The target was a DinB-like domain-containing protein from Spirochaetales.

Target sequence: MKENYIKQFEQFYRMFSDIVNGFSDDAWVSVGHKLTVPQKLSFHILQSTKFYMTDTSNFEECNGNTGLCHDYKIDNNFSIKKEEIIINIKKQYEKIKNWIENIDLNEKNEKFPWTGKDIESVVIFISRHSYYHLGELNCLLNENLLGEGDDFFAHNIW

Starting minibinder: SDESKAQLEELRKFTRDSYDNDDSKEEFKEKFQKLLDKFVASGNEDVVHYAKFSYDEYVHHYFRG

Modelled complex:
Amino acid sequence: MKENYIKQFEQFYRMFSDIVNGFSDDAWVSVGHKLTVPQKLSFHILQSTKFYMTDTSNFEECNGNTGLCHDYKIDNNFSIKKEEIIINIKKQYEKIKNWIENIDLNEKNEKFPWTGKDIESVVIFISRHSYYHLGELNCLLNENLLGEGDDFFAHNIW
Amino acid sequence: SDESKAQLEELRKFTRDSYDNDDSKEEFKEKFQKLLDKFVASGNEDVVHYAKFSYDEYVHHYFRG
């Protein structure tokens, strides 16, 4: 089971990286609506996954509104470069791979009751939530390219 | 820090208790605001950010039904 989850996240982060790289600098900040602008949506995917992997033992103190601690929803001046998102994609894949290797999937889920009964439910939730938003991001990319976009999902399954 | 760990545990207990009590959206919001005000008063900005994110996730994924 753990190996299958790790493979799914490996595929996810490759697709995420390809889709992010597919946006022009202009589209990155201008297409979509409010919180679905590619830069904010990409940031949310990373921030949400960090949130669900966080425990009292690994709580990162960001010393203010920096990195993945930024409150992008209320900061009208929020900005993040594609290159910074790509760096965080690579880092987060390594973190989630290590996290999955070290968790007990059958442990009771006390932290995020809306995700299900056990830690495996949290892993599945992270995967579902991440892929859902990646689909939104891919849709924005394809609309911006007027149907000239590539099928990044099909490229990364195999 | 030991303070951040204690505040996170407090947030987790609050969240679990509210879920187990089947608090309404309005009850959850009211109780959460009291807890958030406490965290803000302590000056721990990282816990405040985490608590706000946790609130948004709970509301979005639980109360949409």

All structures and effects on binding described here were computed predictions, and none was measured.

In the first round, with the binder mutations Arg16 to Met and Asp56 to His, binding was predicted to stay about the same. Met16, on helix 1, traded a salt bridge with target Glu110 for packing against Glu110 and Pro113. His56, on helix 3, gave up a salt bridge with target Lys73. Neither charge pair therefore seemed essential, and the starting design remained the running best.

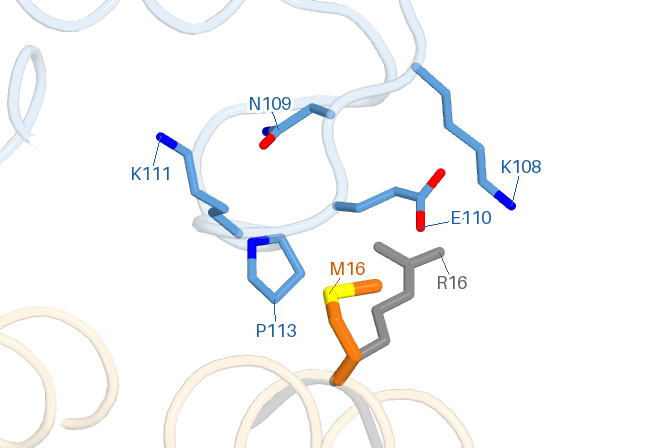
Arg16 to Met near target Glu110 and Pro113, with the old side chain gray, the new one orange and target residues blue. Here and below, any dashes link polar atoms that lie close in one sampled model; only those that persist from model to model count as bonds in the text.

Arg12 to Gln and His61 to Phe were modeled next and appeared to enhance binding. On helix 1, Gln12 lost a hydrogen bond to the backbone of target Thr54 but lay against target Glu110 and Lys111. On helix 3, Phe61 met target Trp114 and Phe125 as histidine had, and its less polar ring may have suited them better. Both mutations were carried forward.

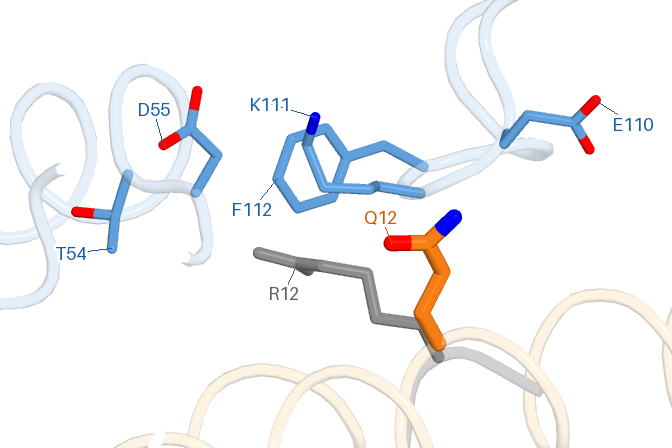
Arg12 to Gln beside target Thr54, Glu110 and Lys111.

For Ser1 to Glu, Gln12 to Met and Tyr19 to Asp, the model expected binding to fall sharply. The binder could not be placed reliably, so its new contacts were unknown. Ser1 had hydrogen-bonded to target Glu61, which might repel a glutamate, and Tyr19 had covered target Pro113, an unpromising partner for aspartate.

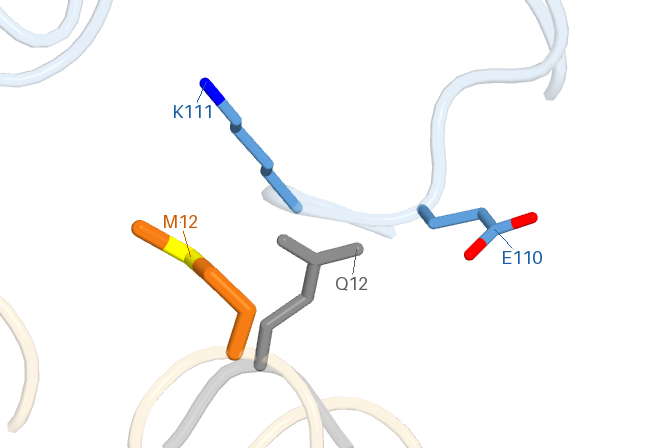
Gln12 to Met beside target Glu110 and Lys111.

When Tyr19 to Lys and Phe61 to Ile were examined, predicted binding diminished. Lys19 let go of target Pro113, Ile61 kept target Trp114 but lost Phe125, and the binder shifted. Broad rings may have covered this nonpolar patch better than a charged chain and a short, branched one.

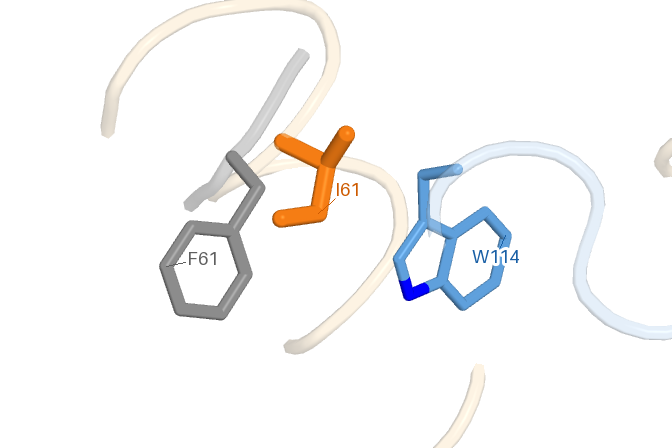
Phe61 to Ile beside target Trp114, with the old binder laid onto the new pose.

Following Ser1 to Ala, Ser54 to Tyr and Phe61 to Ile, the target was expected to be bound far worse than by the running best. Tyr54, on helix 3, kept target Phe51 and added Phe112, Trp114 and a hydrogen bond to the Lys111 backbone. However, Ala1 lost the hydrogen bond to target Glu61, and binder Gln12, Thr15 and Asp46 all shed contacts. The bulky tyrosine may have gained its partners at its neighbors' expense.

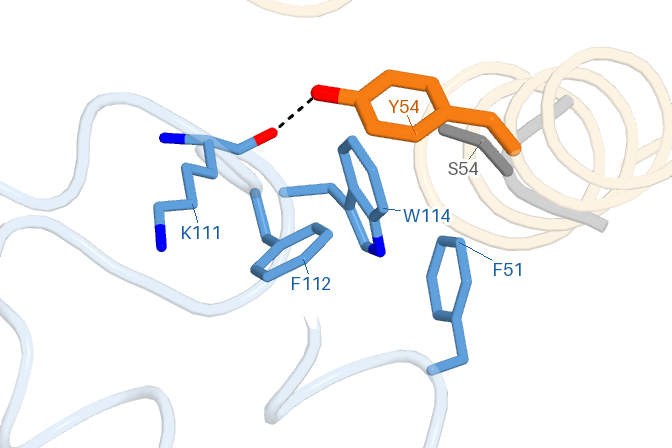
Ser54 to Tyr among target Phe51, Lys111, Phe112 and Trp114.

Against the running best, Tyr50 to Val with Asp56 to Gly lost heavily on predicted binding. No dependable arrangement of the complex emerged. Tyr50 had rested against target Phe51, Thr54 and Phe59, a surface valine was probably too small to span. Glycine removed the charge that paired with target Lys73 and may also have loosened helix 3.

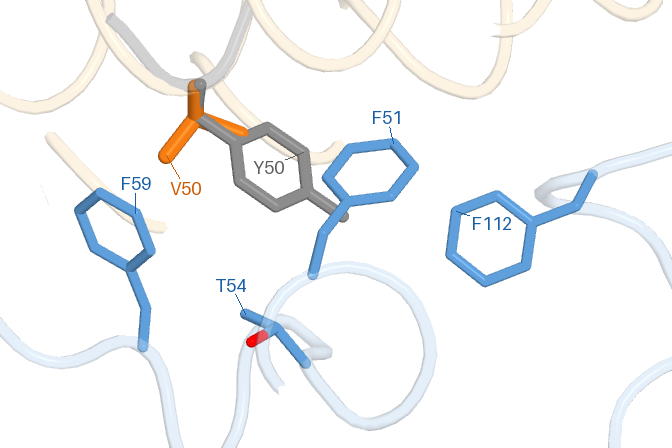
Tyr50 to Val near target Phe51, Thr54 and Phe59, with the variant laid onto the earlier design's pose.

When His49 to Leu and Phe53 to Lys were applied, modeled binding persisted essentially unchanged. Leu49 exchanged hydrogen bonds to target Gln47 and Cys69 for packing against Cys62 and Asn63. Lys53 kept target Phe51 and reached Cys69, while binder Tyr50 gained target Leu68 and Cys69. This repacking along helix 3 may have offset the losses, which included the salt bridge to target Lys73. Neither mutation was kept.

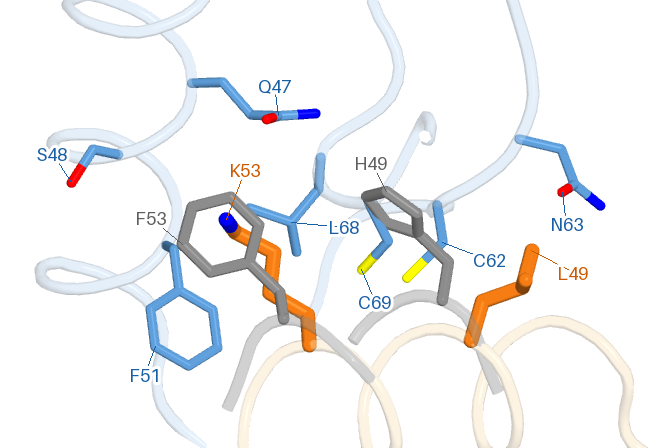
His49 to Leu and Phe53 to Lys near target Gln47, Phe51, Cys62 and Cys69.

Leu8 to Gln and Arg16 to Leu, modeled together, appeared to impair binding severely. The binder's position became uncertain. Leu8, on helix 1, had sat against target Thr56 and Phe59, where a polar amide might fit poorly. Leucine at 16 could not reproduce arginine's salt bridge to target Glu110 or its hydrogen bond to the Asn109 backbone.

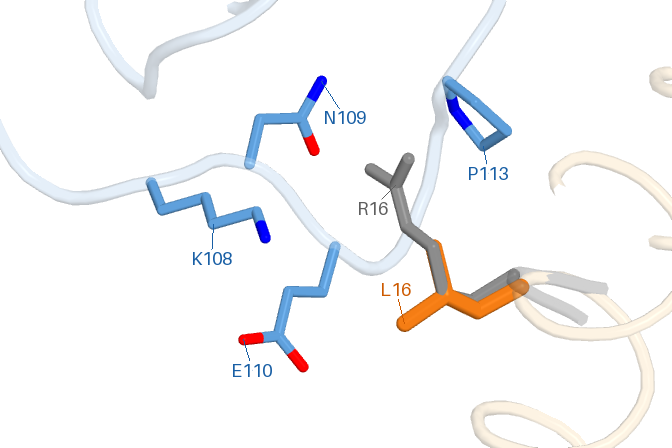
Arg16 to Leu near target Asn109, Glu110 and Pro113.

For Tyr58 to Phe and Phe61 to His, the model expected binding to fall. Both helix 3 positions still touched target Trp114, and His61 also met target Phe125, so the contacts did not explain the drop. Returning a polar ring to this aromatic patch was one possible cause.

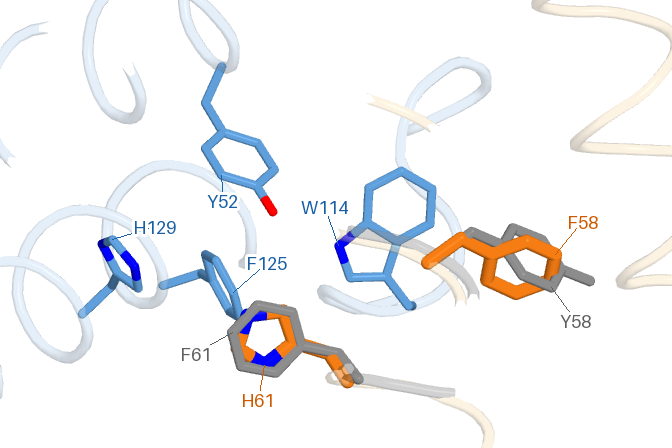
Phe61 to His and Tyr58 to Phe near target Trp114 and Phe125.

The next round examined Gln12 to Trp and Thr15 to Asn, and computed binding was enhanced. Trp12 left target Glu110 and stretched from Lys111 to Thr54, Asp55 and Thr56. Asn15 kept target Pro113, added Trp114 and hydrogen-bonded to the Lys111 backbone. Binder Tyr50 also gained a hydrogen bond to the backbone of target Phe51. A broad ring bridging separate target loops, with an amide anchored nearby, plausibly seated helix 1 better. Both mutations joined the running best.

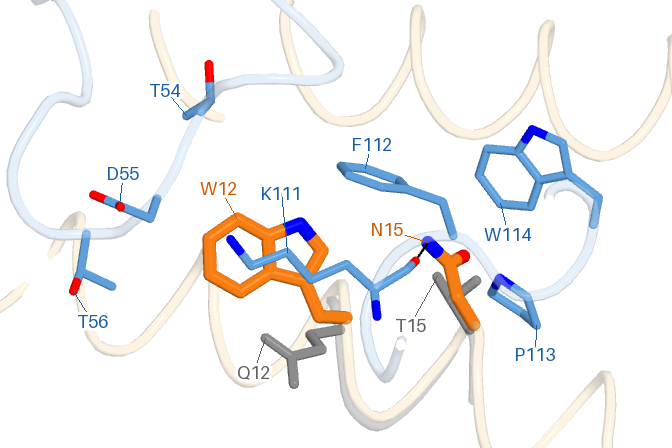
Gln12 to Trp and Thr15 to Asn near target Asp55, Thr56, Lys111 and Pro113.

Following Lys5 to Gly and Phe53 to Lys, the target was predicted to be bound less well than by the running best. Gly5 lost target Thr56, and binder Ser4, Leu8 and Glu9 also lost contacts, perhaps because glycine destabilized helix 1. Lys53 retained target Phe51 but gave up His44, Gln47 and Ser48, without the repacking seen when it had accompanied Leu49.

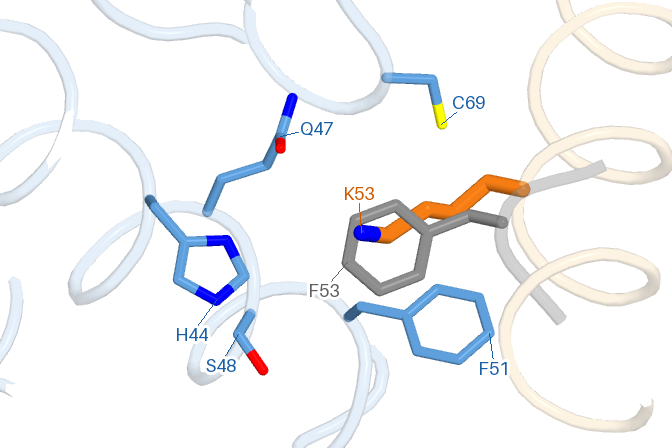
Phe53 to Lys near target His44, Gln47, Ser48 and Phe51.

Against the running best, Arg16 to Lys, Ser54 to Ala and Phe61 to His likely lost on binding, by the model's estimate. Ala54 and His61 kept the existing partners. Lys16 touched target Pro113 but dropped arginine's polar links to Asn109 and Glu110, and binder Asn15 lost its hold on the target. Those losses, the more polar ring at 61, or both could have been responsible.

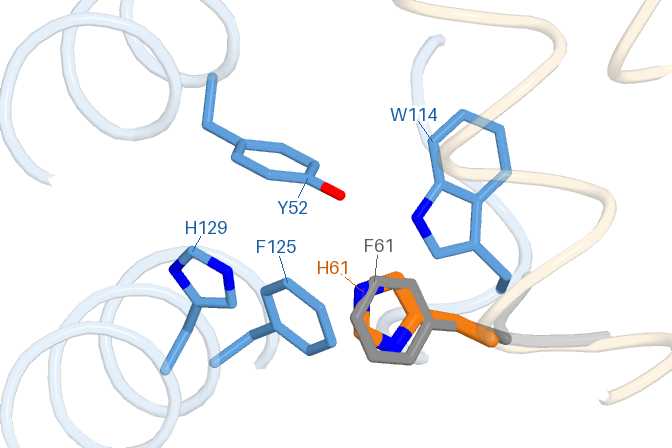
Phe61 to His near target Trp114 and Phe125.

With Tyr19 to Val, Tyr58 to Phe and Arg64 to His applied, binding was expected to remain much the same. Val19 still met target Pro113, Phe58 still met target Trp114, and binder position 64, in a loop, had no lasting contact in either form. The preserved nonpolar packing may explain the tie, and the running best stood.

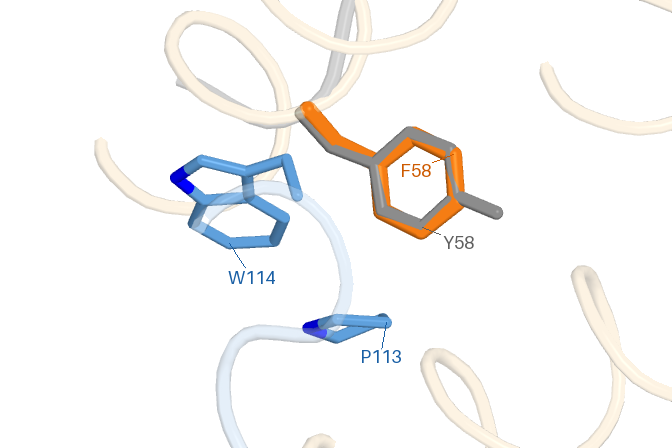
Tyr58 to Phe beside target Pro113 and Trp114.

Trp12 to Phe, Asn15 to Phe and Ser54 to Phe were then modeled and appeared to impair binding greatly. Phe12 gained target Phe112 but lost Thr54 and Asp55, and Phe15 lost the hydrogen bond to target Lys111 and the contact with Pro113. Phe54 reached beyond target Phe51 to Tyr52, Phe112 and Trp114, yet binder Asp46 and Val47 came away from target Phe59. Again, a large ring at 54 may have acted as a wedge.

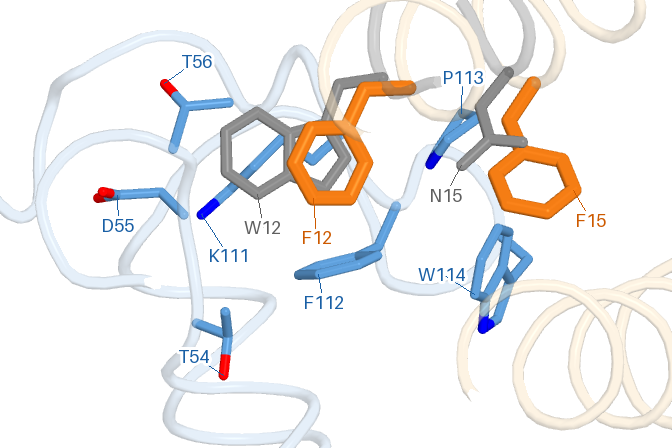
Trp12 to Phe and Asn15 to Phe near target Thr56, Lys111, Phe112 and Trp114.

For Trp12 to His and Asn15 to Gln, the model expected binding to decline. His12 lay against target Lys111 and Phe112 but no longer reached the loop from Thr54 to Thr56. Gln15 only grazed target Lys111 and Trp114, without the backbone hydrogen bond. This suggested that side-chain dimensions mattered even when a ring replaced a ring and an amide replaced an amide.

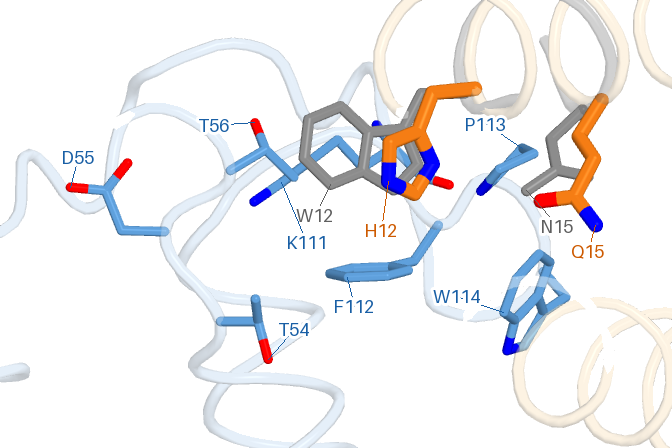
Trp12 to His and Asn15 to Gln near target Thr56, Lys111, Phe112 and Trp114.

When Val40 to Ile, Tyr55 to Phe and Tyr58 to Phe were examined, predicted binding improved. Binder positions 40, on helix 2, and 55, on helix 3, made no lasting target contact before or after, and Phe58 stayed against target Trp114. Elsewhere, binder Tyr19 gained target Trp114, while binder Arg16 moved away from the like charge of target Lys108 and switched its hydrogen bond from the Asn109 backbone to that of Glu110. The benefit may thus have been indirect, and no single mutation could be credited. All three were carried forward.

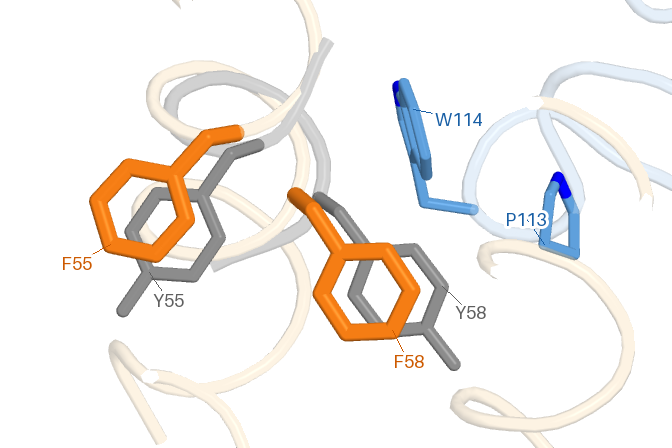
Tyr58 to Phe and Tyr55 to Phe, shown with target Pro113 and Trp114.

Following Leu8 to Phe, Glu9 to Ala and Ser54 to Asn, modeled binding was far weaker than that of the running best. The model found no trustworthy placement. The original residues had touched target Phe59, Thr56 and Phe51, respectively. Larger side chains at 8 and 54 might have crowded the interface, while alanine at 9 offered less surface.

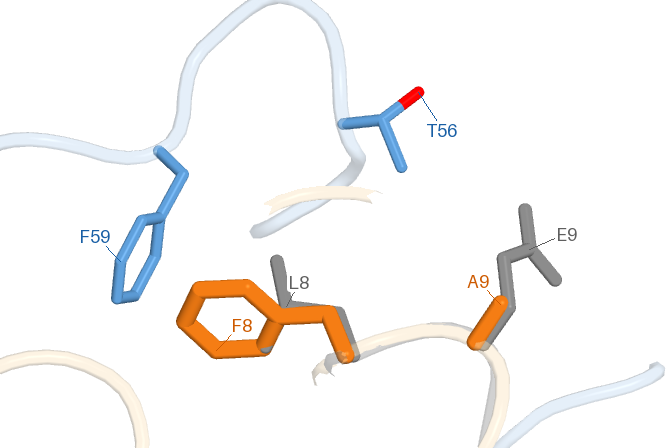
Leu8 to Phe and Glu9 to Ala near target Thr56 and Phe59, with the variant laid onto the earlier design's pose.

Against the running best, Lys25 to Glu with Phe58 to Tyr was predicted to lose on binding. Binder position 25, on helix 2, held no stable contact either way, and Tyr58 still touched target Trp114. Binder Ser1 and Ser4 gained hydrogen bonds to target Glu61, but binder Tyr19 left target Trp114 and binder Arg16 lost its bond to the target Glu110 backbone. The restored hydroxyl may have undone the previous round's gains, although the charge reversal could also have contributed.

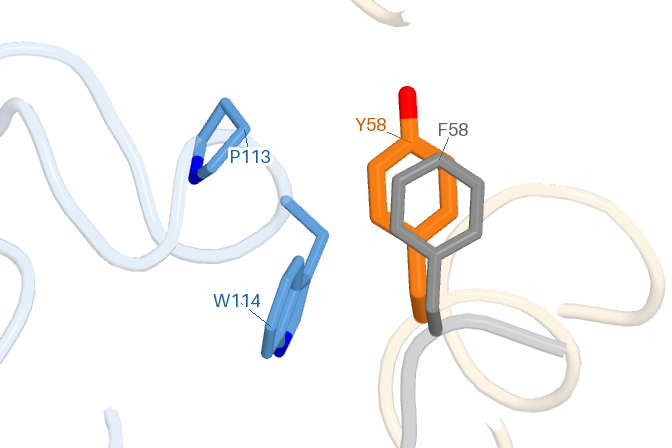
Phe58 to Tyr beside target Pro113 and Trp114.

The best design overall came from the sixteenth round. It differed from the start by Arg12 to Trp, Thr15 to Asn, Val40 to Ile, Tyr55 to Phe, Tyr58 to Phe and His61 to Phe. It was predicted to bind far better than the start, with a confidently modeled interface.

Final minibinder: SDESKAQLEELWKFNRDSYDNDDSKEEFKEKFQKLLDKFIASGNEDVVHYAKFSFDEFVHFYFRG

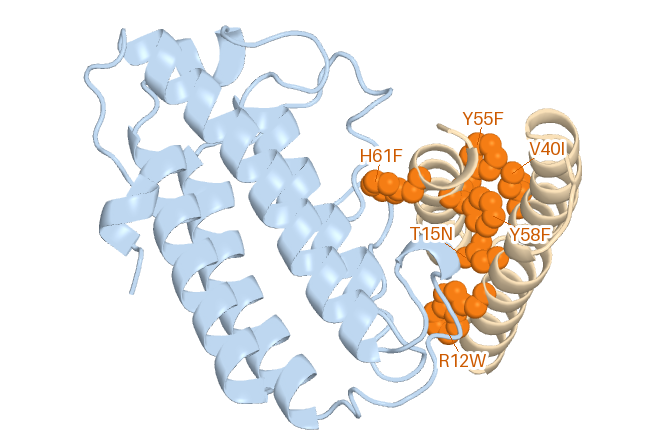
The whole final complex, with the target pale blue, the binder pale orange and side chains that differ from the start as orange spheres.

The predictions favored an interface carried by helices 1 and 3, although mutations always came in groups, so each preference was an inference. On helix 1, they favored leucine at 8 against target Phe59, tryptophan at 12 between target Thr56 and Lys111, and asparagine at 15 bonded to the target backbone. Arginine at 16 suited target Glu110, with methionine tolerated, and tyrosine or valine at 19 suited target Pro113.

On helix 3, they favored tyrosine at 50 and phenylalanine at 53 around target Phe51, a small serine at 54, and phenylalanines at 58 and 61 against target Trp114. The salt bridge from binder Asp56 looked dispensable. The changes to avoid, by these predictions, were bulk at 54, charge at 19, histidine or isoleucine at 61, glutamine or phenylalanine at 8, smaller side chains at 12 or 50, larger ones at 15, and glycine within the contacting helices.